# Comparing minibinder variants against YjaB

The target is the putative N-acetyltransferase YjaB from Alphaproteobacteria: MIRPYSPDDKTIVLSIWRETSAFAHPFLTPEFTDQAEAMIRDVFLDMAEVWIAEQHKHSVGFIALIGNEIGGLFLRPEYHGLGIGRALMDHALRQKGTLELEVFTQNNAGRRFYRRCGFVEGAERLDEASGQKVMRMSFSNP

The starting binder has 65 residues in three helices: SKEEVKKRVKKKLEEVFELKGKKEEFERHSDFIDARLDSFSLSALERLSKRLDKLIERLKREARQ

Folding the sequences together gives this model.
């Protein structure tokens, strides 16, 4: 089930983000992760359009949007391979029609997922905050 | 330009942190904020700017009550 985020979800969303980031982004420093968490906690969850995926009354994943940009798509690792990430993506695409995102170039699983969703890989840049290369990806309805 | 919109968004973020009593936290993360804002397109930054305006209005209203 996909439902809108409410402020009561903040702690669980941060927990999902930390767990998933540790799995998907082992190349990030703890300092970067702490800085990112502060921004997510204090700013982005207050103003992003966020949708929660639930499984048996447990919040297991979320997608956060700023307009047509995906700010994040995170799913607890034990819930991967069940179509939940695709359901979150399809929900966002149905509402927006076009979406863009950046993904760490080293996050091969994320890049495969987005390619399977129909996103096309584009420009790379060095993200100075993380010290990692990021890749722009975009989707437009054909 | 995207750089001009980015600067305006960053000033609005600073105001949000000030209204939340977290100015030191904004300053600690200033370079990180710049890097995060670089990841958005111009249109996304403009939408973010509008959402920040609404958040600022809400925070100011709450502070007066």
């Amino acid at each position: 089930m996909i439902r809108p985020y409410s402020p009561d979800d903040k702690t669980i969303v941060l927990s999902i983000w930390r767990e998933t980031s540790a799995f998907a982004h082992p190349f990030l420093t703890p300092e970067f992760t702490d800085q990112a968490e502060a921004m997510i906690r204090d700013v982005f969850l207050d103003m992003a359009e966020v949708w929660i995926a639930e499984q048996h009354k447990h919040s297991v994943g979320f997608i956060a949007l700023i307009g047509n940009e995906i700010g994040g798509l995170f799913l607890r690792p034990e819930y991967h391979g069940l179509g939940i990430g695709r359901a979150l993506m399809d929900h966002a695409l149905r509402q927006k029609g076009t979406l863009e995102l950046e993904v760490f170039t080293q996050n091969n699983a994320g890049r495969r997922f987005y390619r399977r969703c129909g996103f096309v890989e584009g420009a790379e840049r060095l993200d100075e905050a993380s010290g990692q290369k990021v890749m722009r990806m975009s989707f437009s309805n054909p | 330009s995207k750089e001009e919109v980015k600067k305006r968004v960053k000033k609005k973020l600073e105001e949000v942190f000030e209204l939340k009593g977290k100015k030191e936290e904004f300053e600690r993360h200033s370079d990180f904020i710049d890097a995060r804002l670089d990841s958005f397109s111009l249109s996304a930054l403009e939408r973010l700017s509008k959402r920040l305006d609404k958040l600022i209005e809400r925070l100011k209203r709450e502070a007066r009550q």

The site on YjaB spans a helical stretch from Phe32 to Met47, strand residues including Ile66 and Glu69, and a loop bearing Glu128 and Ala129. Every structure and outcome here comes from computation, not experiment. Each trial mutates the current lead, the best design so far.

## Trial 1: p.His29Tyr

Binder His29, in helix 2, rests against target Gln35, Ala38 and Met39. What does tyrosine do here?

Result: The ranking holds about level, and the starting design remains the current lead. Tyr29 loses target Met39 while binder Leu13 picks it up, possibly compensating.

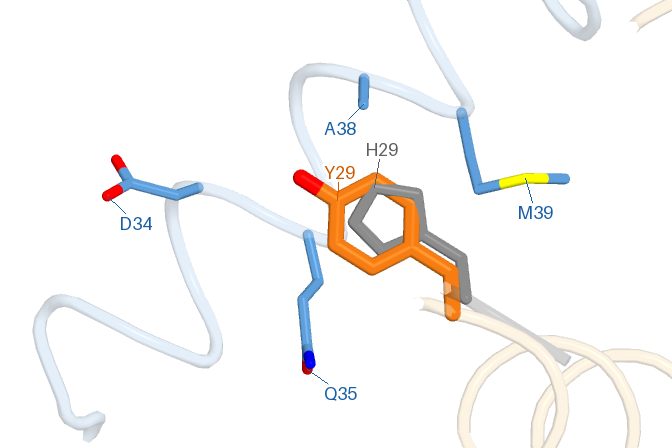
Binder p.His29Tyr, old side chain gray and new orange, with target Gln35, Ala38 and Met39 in blue. Only one of the repeated predictions is pictured each time, with dashes for its possible hydrogen bonds; the text counts only contacts that most of the models share.

## Trial 2: p.Glu25Gly and p.Phe32Arg

Binder Glu25 forms a salt bridge with target Arg41, and binder Phe32 nestles among target Phe32, Gln35, Ala36, Met39 and Ala129. How do glycine and arginine fare?

Result: The variant ranks lower and is dropped. Its placement is too uncertain to read contacts. Losing a salt bridge, loosening helix 2 or putting charge into a largely nonpolar patch could each contribute.

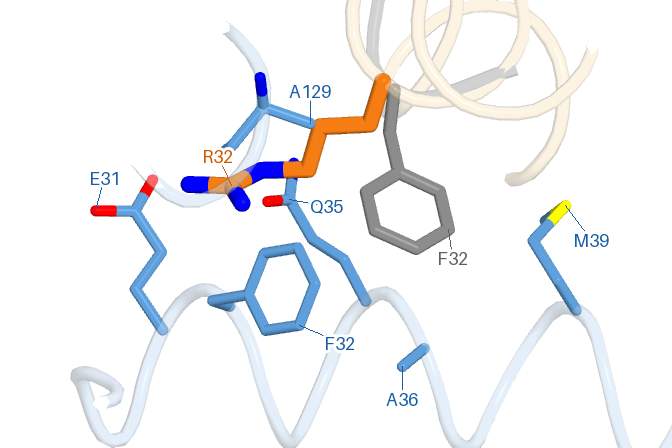
Binder p.Phe32Arg, overlaid on the earlier pose, with target Phe32, Met39 and Ala129.

## Trial 3: p.Leu13Ile and p.Leu48Ile

Binder Leu13, in helix 1, touches target Val43, while binder Leu48, in helix 3, meets target Met47 and Ile66. What if both become isoleucine?

Result: Predicted affinity rises sharply, and both mutations are kept. Ile13 adds target Met39 and Ile48 keeps the same partners. Binder Lys20 gains a salt bridge to target Asp42, and binder Ala35 reaches target Glu128. The altered branching may fit better, but neither mutation can be credited alone.

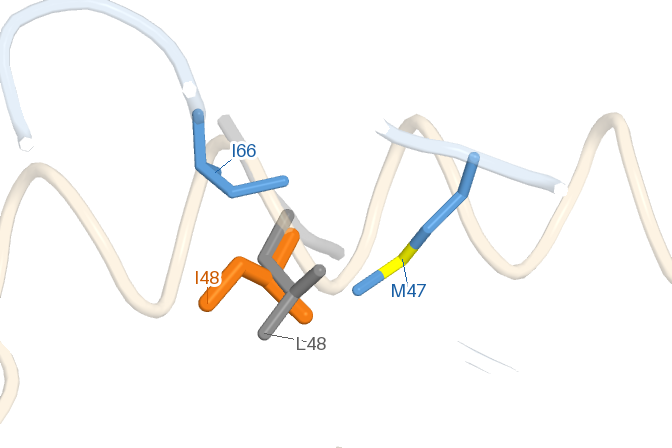
Binder p.Leu48Ile with target Met47 and Ile66.

## Trial 4: p.Lys20His and p.Phe32Val

Binder Lys20, in helix 1, pairs with target Asp42 and Asp46, and binder Phe32 spans the patch from target Phe32 to Ala129. What follows from histidine and valine?

Result: The pair ranks far lower and is discarded. His20 only grazes target Asp42, and Val32 loses target Met39 and Ala129. Lost charge pairing and packing probably outweigh contacts gained elsewhere.

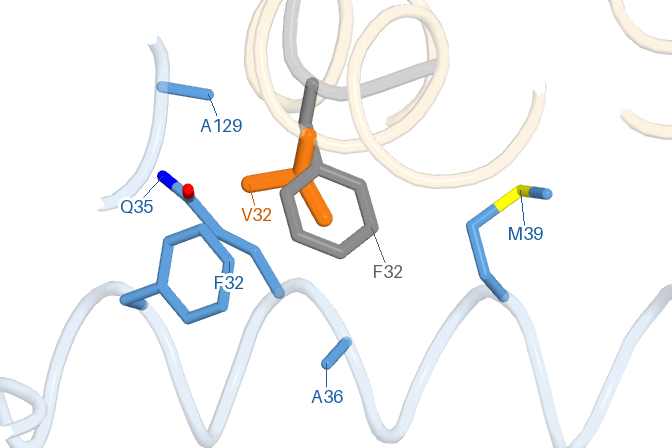
Binder p.Phe32Val with target Phe32, Gln35, Ala36, Met39 and Ala129.

## Trial 5: p.Asp38Asn

Binder Asp38, in helix 2, just brushes target Arg125. Does a neutral amide change anything?

Result: Predicted affinity rises, and Asn38 joins the current lead. It hydrogen-bonds to target Glu128, plausibly because an amide can donate to a carboxylate that aspartate would repel.

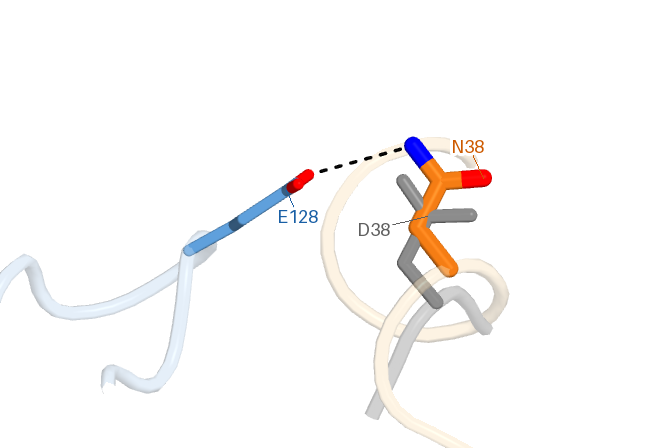
Binder p.Asp38Asn with target Glu128, the old binder overlaid on the new pose.

## Trial 6: p.Asn38Tyr and p.Arg58Met

Binder Asn38 hydrogen-bonds to target Glu128, and binder Arg58, in helix 3, to the backbone of target Asp46. How do tyrosine and methionine compare?

Result: They rank lower and are not kept. Tyr38 merely leans on target Glu128, and Met58 finds no lasting partner. Either missing hydrogen bond could be responsible.

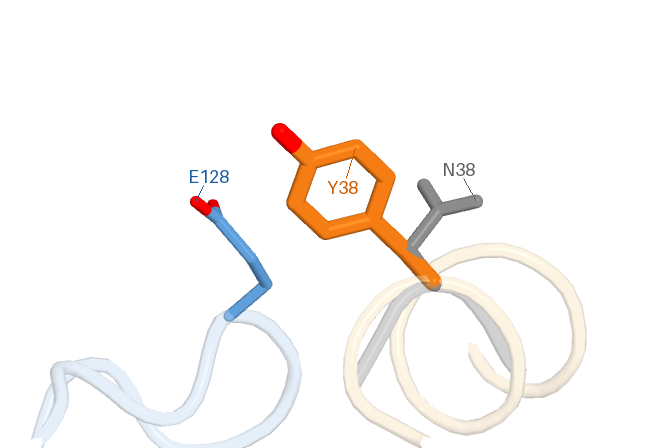
Binder p.Asn38Tyr with target Glu128.

## Trial 7: p.Lys20Arg and p.Ser39Val

Binder Lys20 bridges target Asp42 and Asp46, while binder Ser39, in helix 2, skims target Arg125 and Asp127. What do arginine and valine bring?

Result: Predicted affinity falls, so the current lead stands. Val39 meets target Arg125, but Arg20 lacks the salt bridge to target Asp42, and binder Asn38 loses its hydrogen bond. These polar losses may explain the fall.

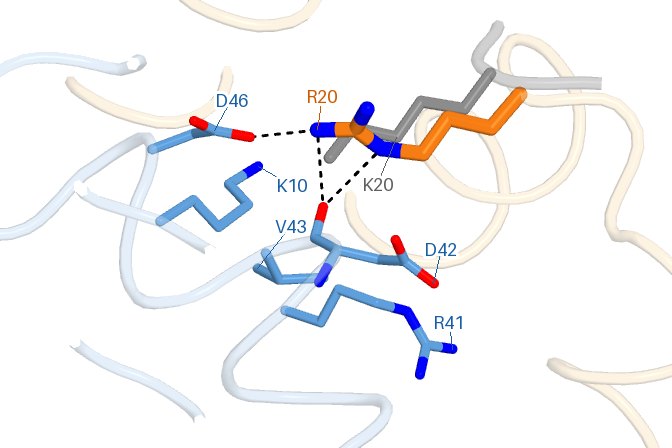
Binder p.Lys20Arg with target Lys10, Asp42 and Asp46.

## Trial 8: p.Ile13Leu and p.Ser39Asn

In the current lead, Ile13 touches target Met39, and Ser39 hardly reaches target Arg125 and Asp127. What happens with leucine and asparagine?

Result: This variant ranks lower and is set aside. Leu13 contacts target Met39 and Val43, and Asn39 hydrogen-bonds to target Arg125 and Asp127. Those gains do not explain the outcome, though binder Lys20 losing its salt bridge to target Asp42 might contribute.

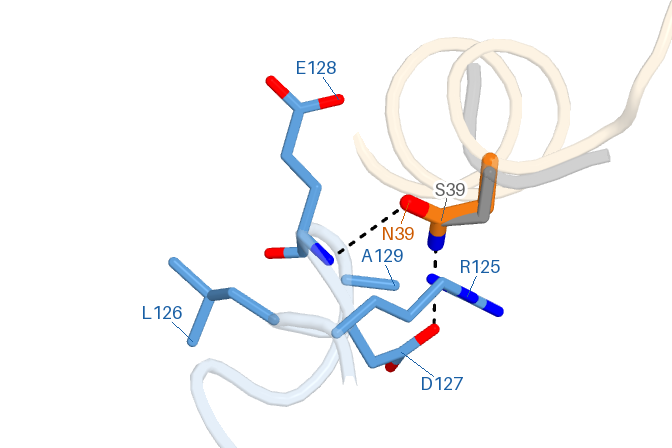
Binder p.Ser39Asn with target Arg125 and Asp127.

## Trial 9: p.Arg36Leu and p.Arg47Glu

Binder Arg36, in helix 2, pairs with target Asp127 and touches Ala129. Binder Arg47, in helix 3, pairs with target Glu69. Where do leucine and glutamate leave the design?

Result: It ranks higher, and both mutations carry forward. Leu36 settles against target Met39 and Phe44, and Glu47 against target Ile66 and Gly67. Nonpolar packing may be worth more here than the two salt bridges, though neither mutation is tested alone.

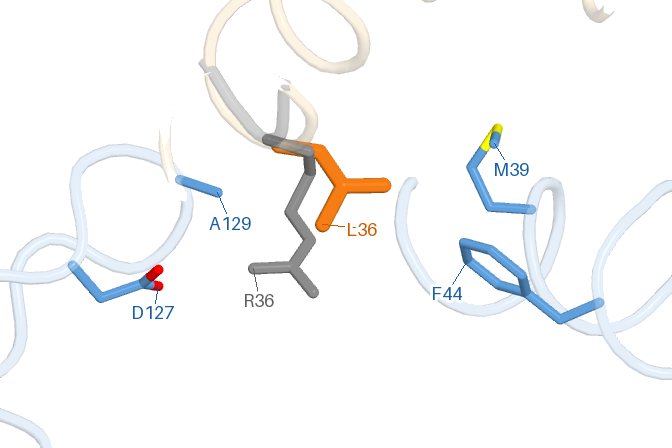
Binder p.Arg36Leu with target Met39, Phe44, Asp127 and Ala129.

## Trial 10: p.Arg51Val

Binder Arg51, in helix 3, lies along target Met47 and Ile66 and hydrogen-bonds to the Met47 backbone. What is the effect of valine?

Result: Predicted affinity falls steeply, so Arg51 stays. Val51 still touches target Met47 but loses the hydrogen bond and Ile66, suggesting that arginine's reach and polar tip matter.

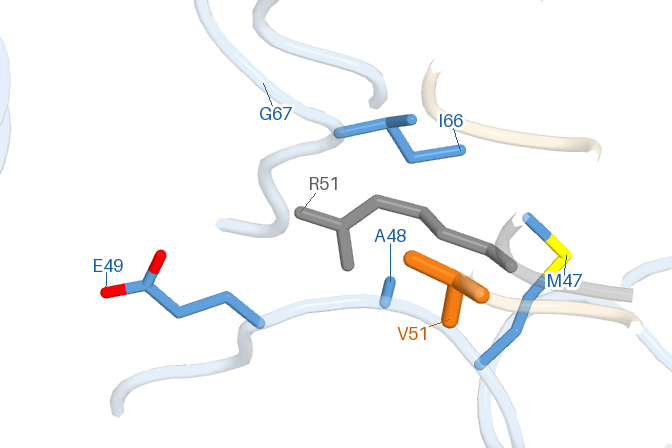
Binder p.Arg51Val with target Met47 and Ile66.

## Trial 11: p.Lys20Tyr and p.Ala44Lys

Binder Lys20 pairs with target Asp42 and Asp46, while binder Ala44, in helix 3, scarcely meets target Glu69. How do tyrosine and lysine perform?

Result: The ranking is essentially unchanged, and neither is adopted. Tyr20 rests on target Asp42 and hydrogen-bonds to Asp46, while Lys44 forms a salt bridge with target Glu69. Gains and losses may cancel.

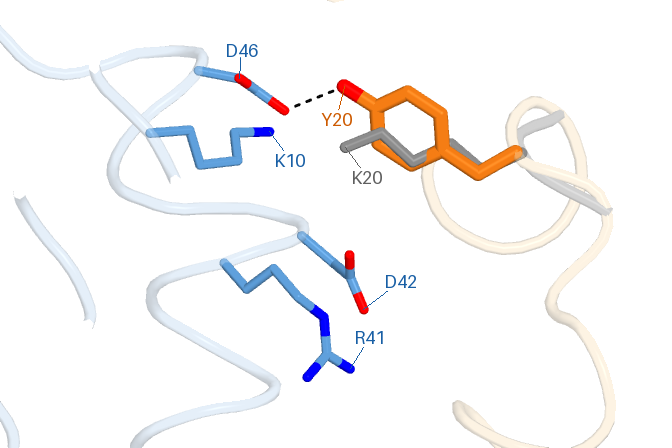
Binder p.Lys20Tyr with target Asp42 and Asp46.

## Trial 12: p.His29Phe and p.Arg51Trp

Binder His29 now touches target Gln35, and binder Arg51 holds target Met47 and Ile66. What comes of phenylalanine and tryptophan?

Result: The design ranks far lower and is dropped. Phe29 adds target Ala38, but Trp51 loses target Ile66 and the backbone hydrogen bond. The resemblance to p.Arg51Val makes position 51 the likelier cause.

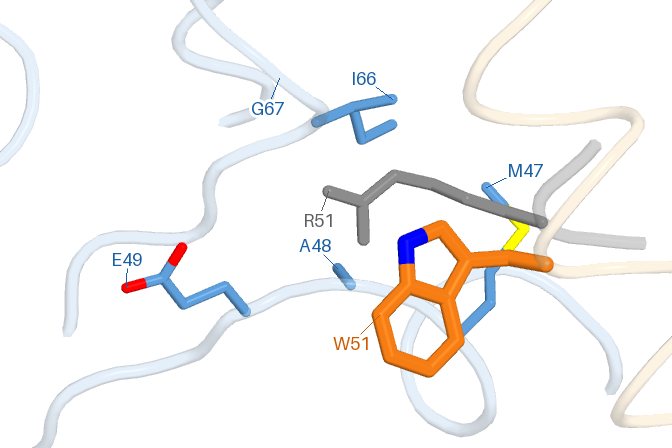
Binder p.Arg51Trp with target Met47 and Ile66.

## Trial 13: p.Glu18Lys and p.Ala63Lys

Binder Glu18, in helix 1, and Ala63, in helix 3, have no consistent target partners. What if both become lysine?

Result: Predicted affinity stays about the same, and the current lead is retained. Neither lysine engages the target steadily, which probably explains why.

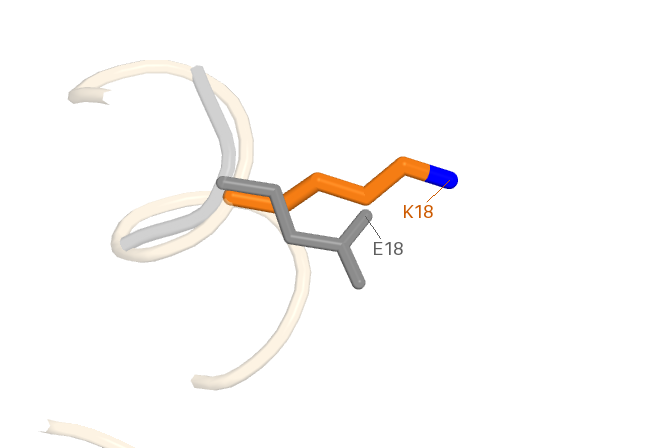
Binder p.Glu18Lys, with no target residue near enough to draw.

## Trial 14: p.Lys20Ser and p.Arg51Val

Binder Lys20 engages target Asp42 and Asp46, and binder Arg51 engages target Met47 and Ile66. How do serine and valine rank?

Result: Far lower, and neither is kept. Ser20 has no stable contact, Val51 retains only target Met47, and binder Arg58 loses its bond to target Asp46. Since p.Arg51Val alone causes a large fall, the serine's share is unclear.

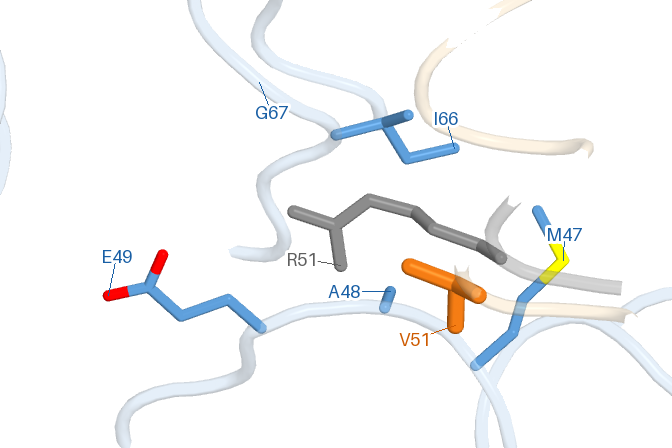
Binder p.Arg51Val with target Met47, Ile66 and Gly67.

## Trial 15: p.His29Ile and p.Ala44Leu

Binder His29 contacts target Gln35, and binder Ala44 grazes target Glu69. What do isoleucine and leucine do?

Result: Predicted affinity rises, and both enter the current lead. Ile29 touches target Gln35 and Met39, and Leu44 covers target Ile66 and Glu69. Added hydrophobic packing at either or both positions is a likely reason.

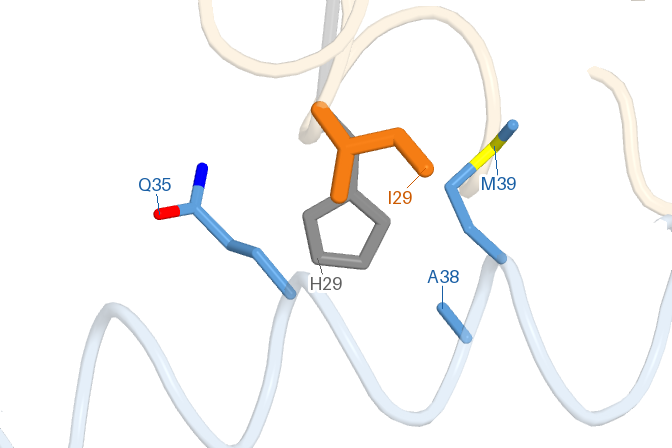
Binder p.His29Ile with target Gln35, Ala38 and Met39.

## Trial 16: p.Glu18Lys

Binder Glu18 still lacks a regular target partner. Does reversing its charge alone matter?

Result: The ranking hardly moves, and Glu18 stays. Lys18 likewise makes no lasting contact, suggesting this position lies outside the interface.

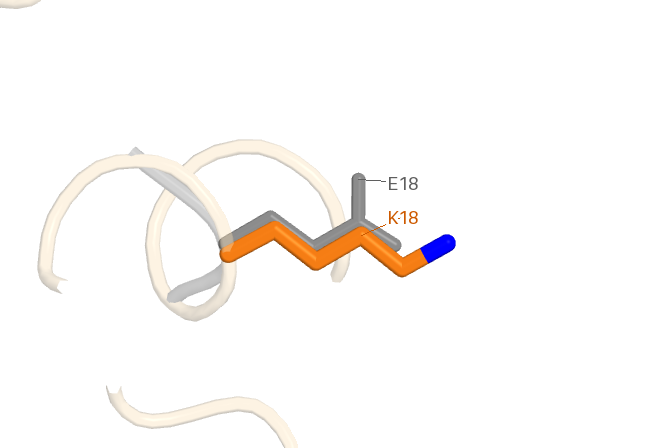
Binder p.Glu18Lys, with no target residue within drawing range.

## The best design and what YjaB wants

The design from trial 15 is the overall best, ranking far higher than the start, with a confidently predicted interface: SKEEVKKRVKKKIEEVFELKGKKEEFERISDFIDALLNSFSLSLLEEISKRLDKLIERLKREARQ

It carries p.Leu13Ile, p.His29Ile, p.Arg36Leu, p.Asp38Asn, p.Ala44Leu, p.Arg47Glu and p.Leu48Ile.

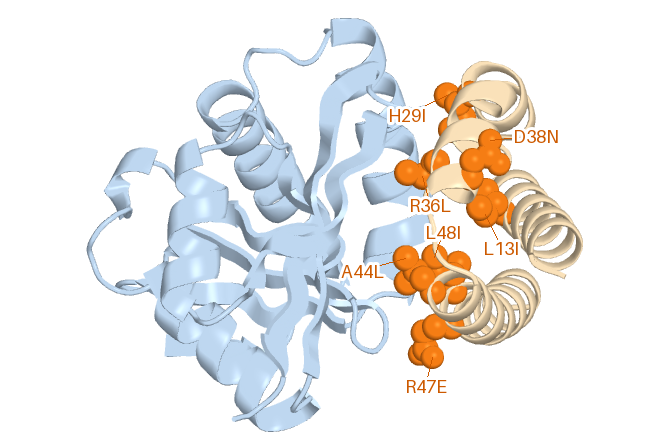
The final complex, target pale blue and binder pale orange, with side chains that differ from the start as orange spheres.

The predictions favor nonpolar side chains over two patches. Binder Ile13, Phe17, Ile29, Phe32, Ile33 and Leu36 surround target Met39, while binder Leu44, Ile48 and Leu55 cover the surface around target Met47 and Ile66.

They also favor specific polar partners: binder Arg51 for the target Met47 backbone and binder Asn38 for target Glu128, each supported by a single mutation. Paired mutations give weaker support to binder Lys20 beside target Asp42 and Asp46, and to binder Arg58 at the target Asp46 backbone.

The predictions disfavor valine at binder position 51 and, less certainly, tryptophan there or a small or charged replacement for binder Phe32. Extra hydrogen bonds or salt bridges do not guarantee a higher rank.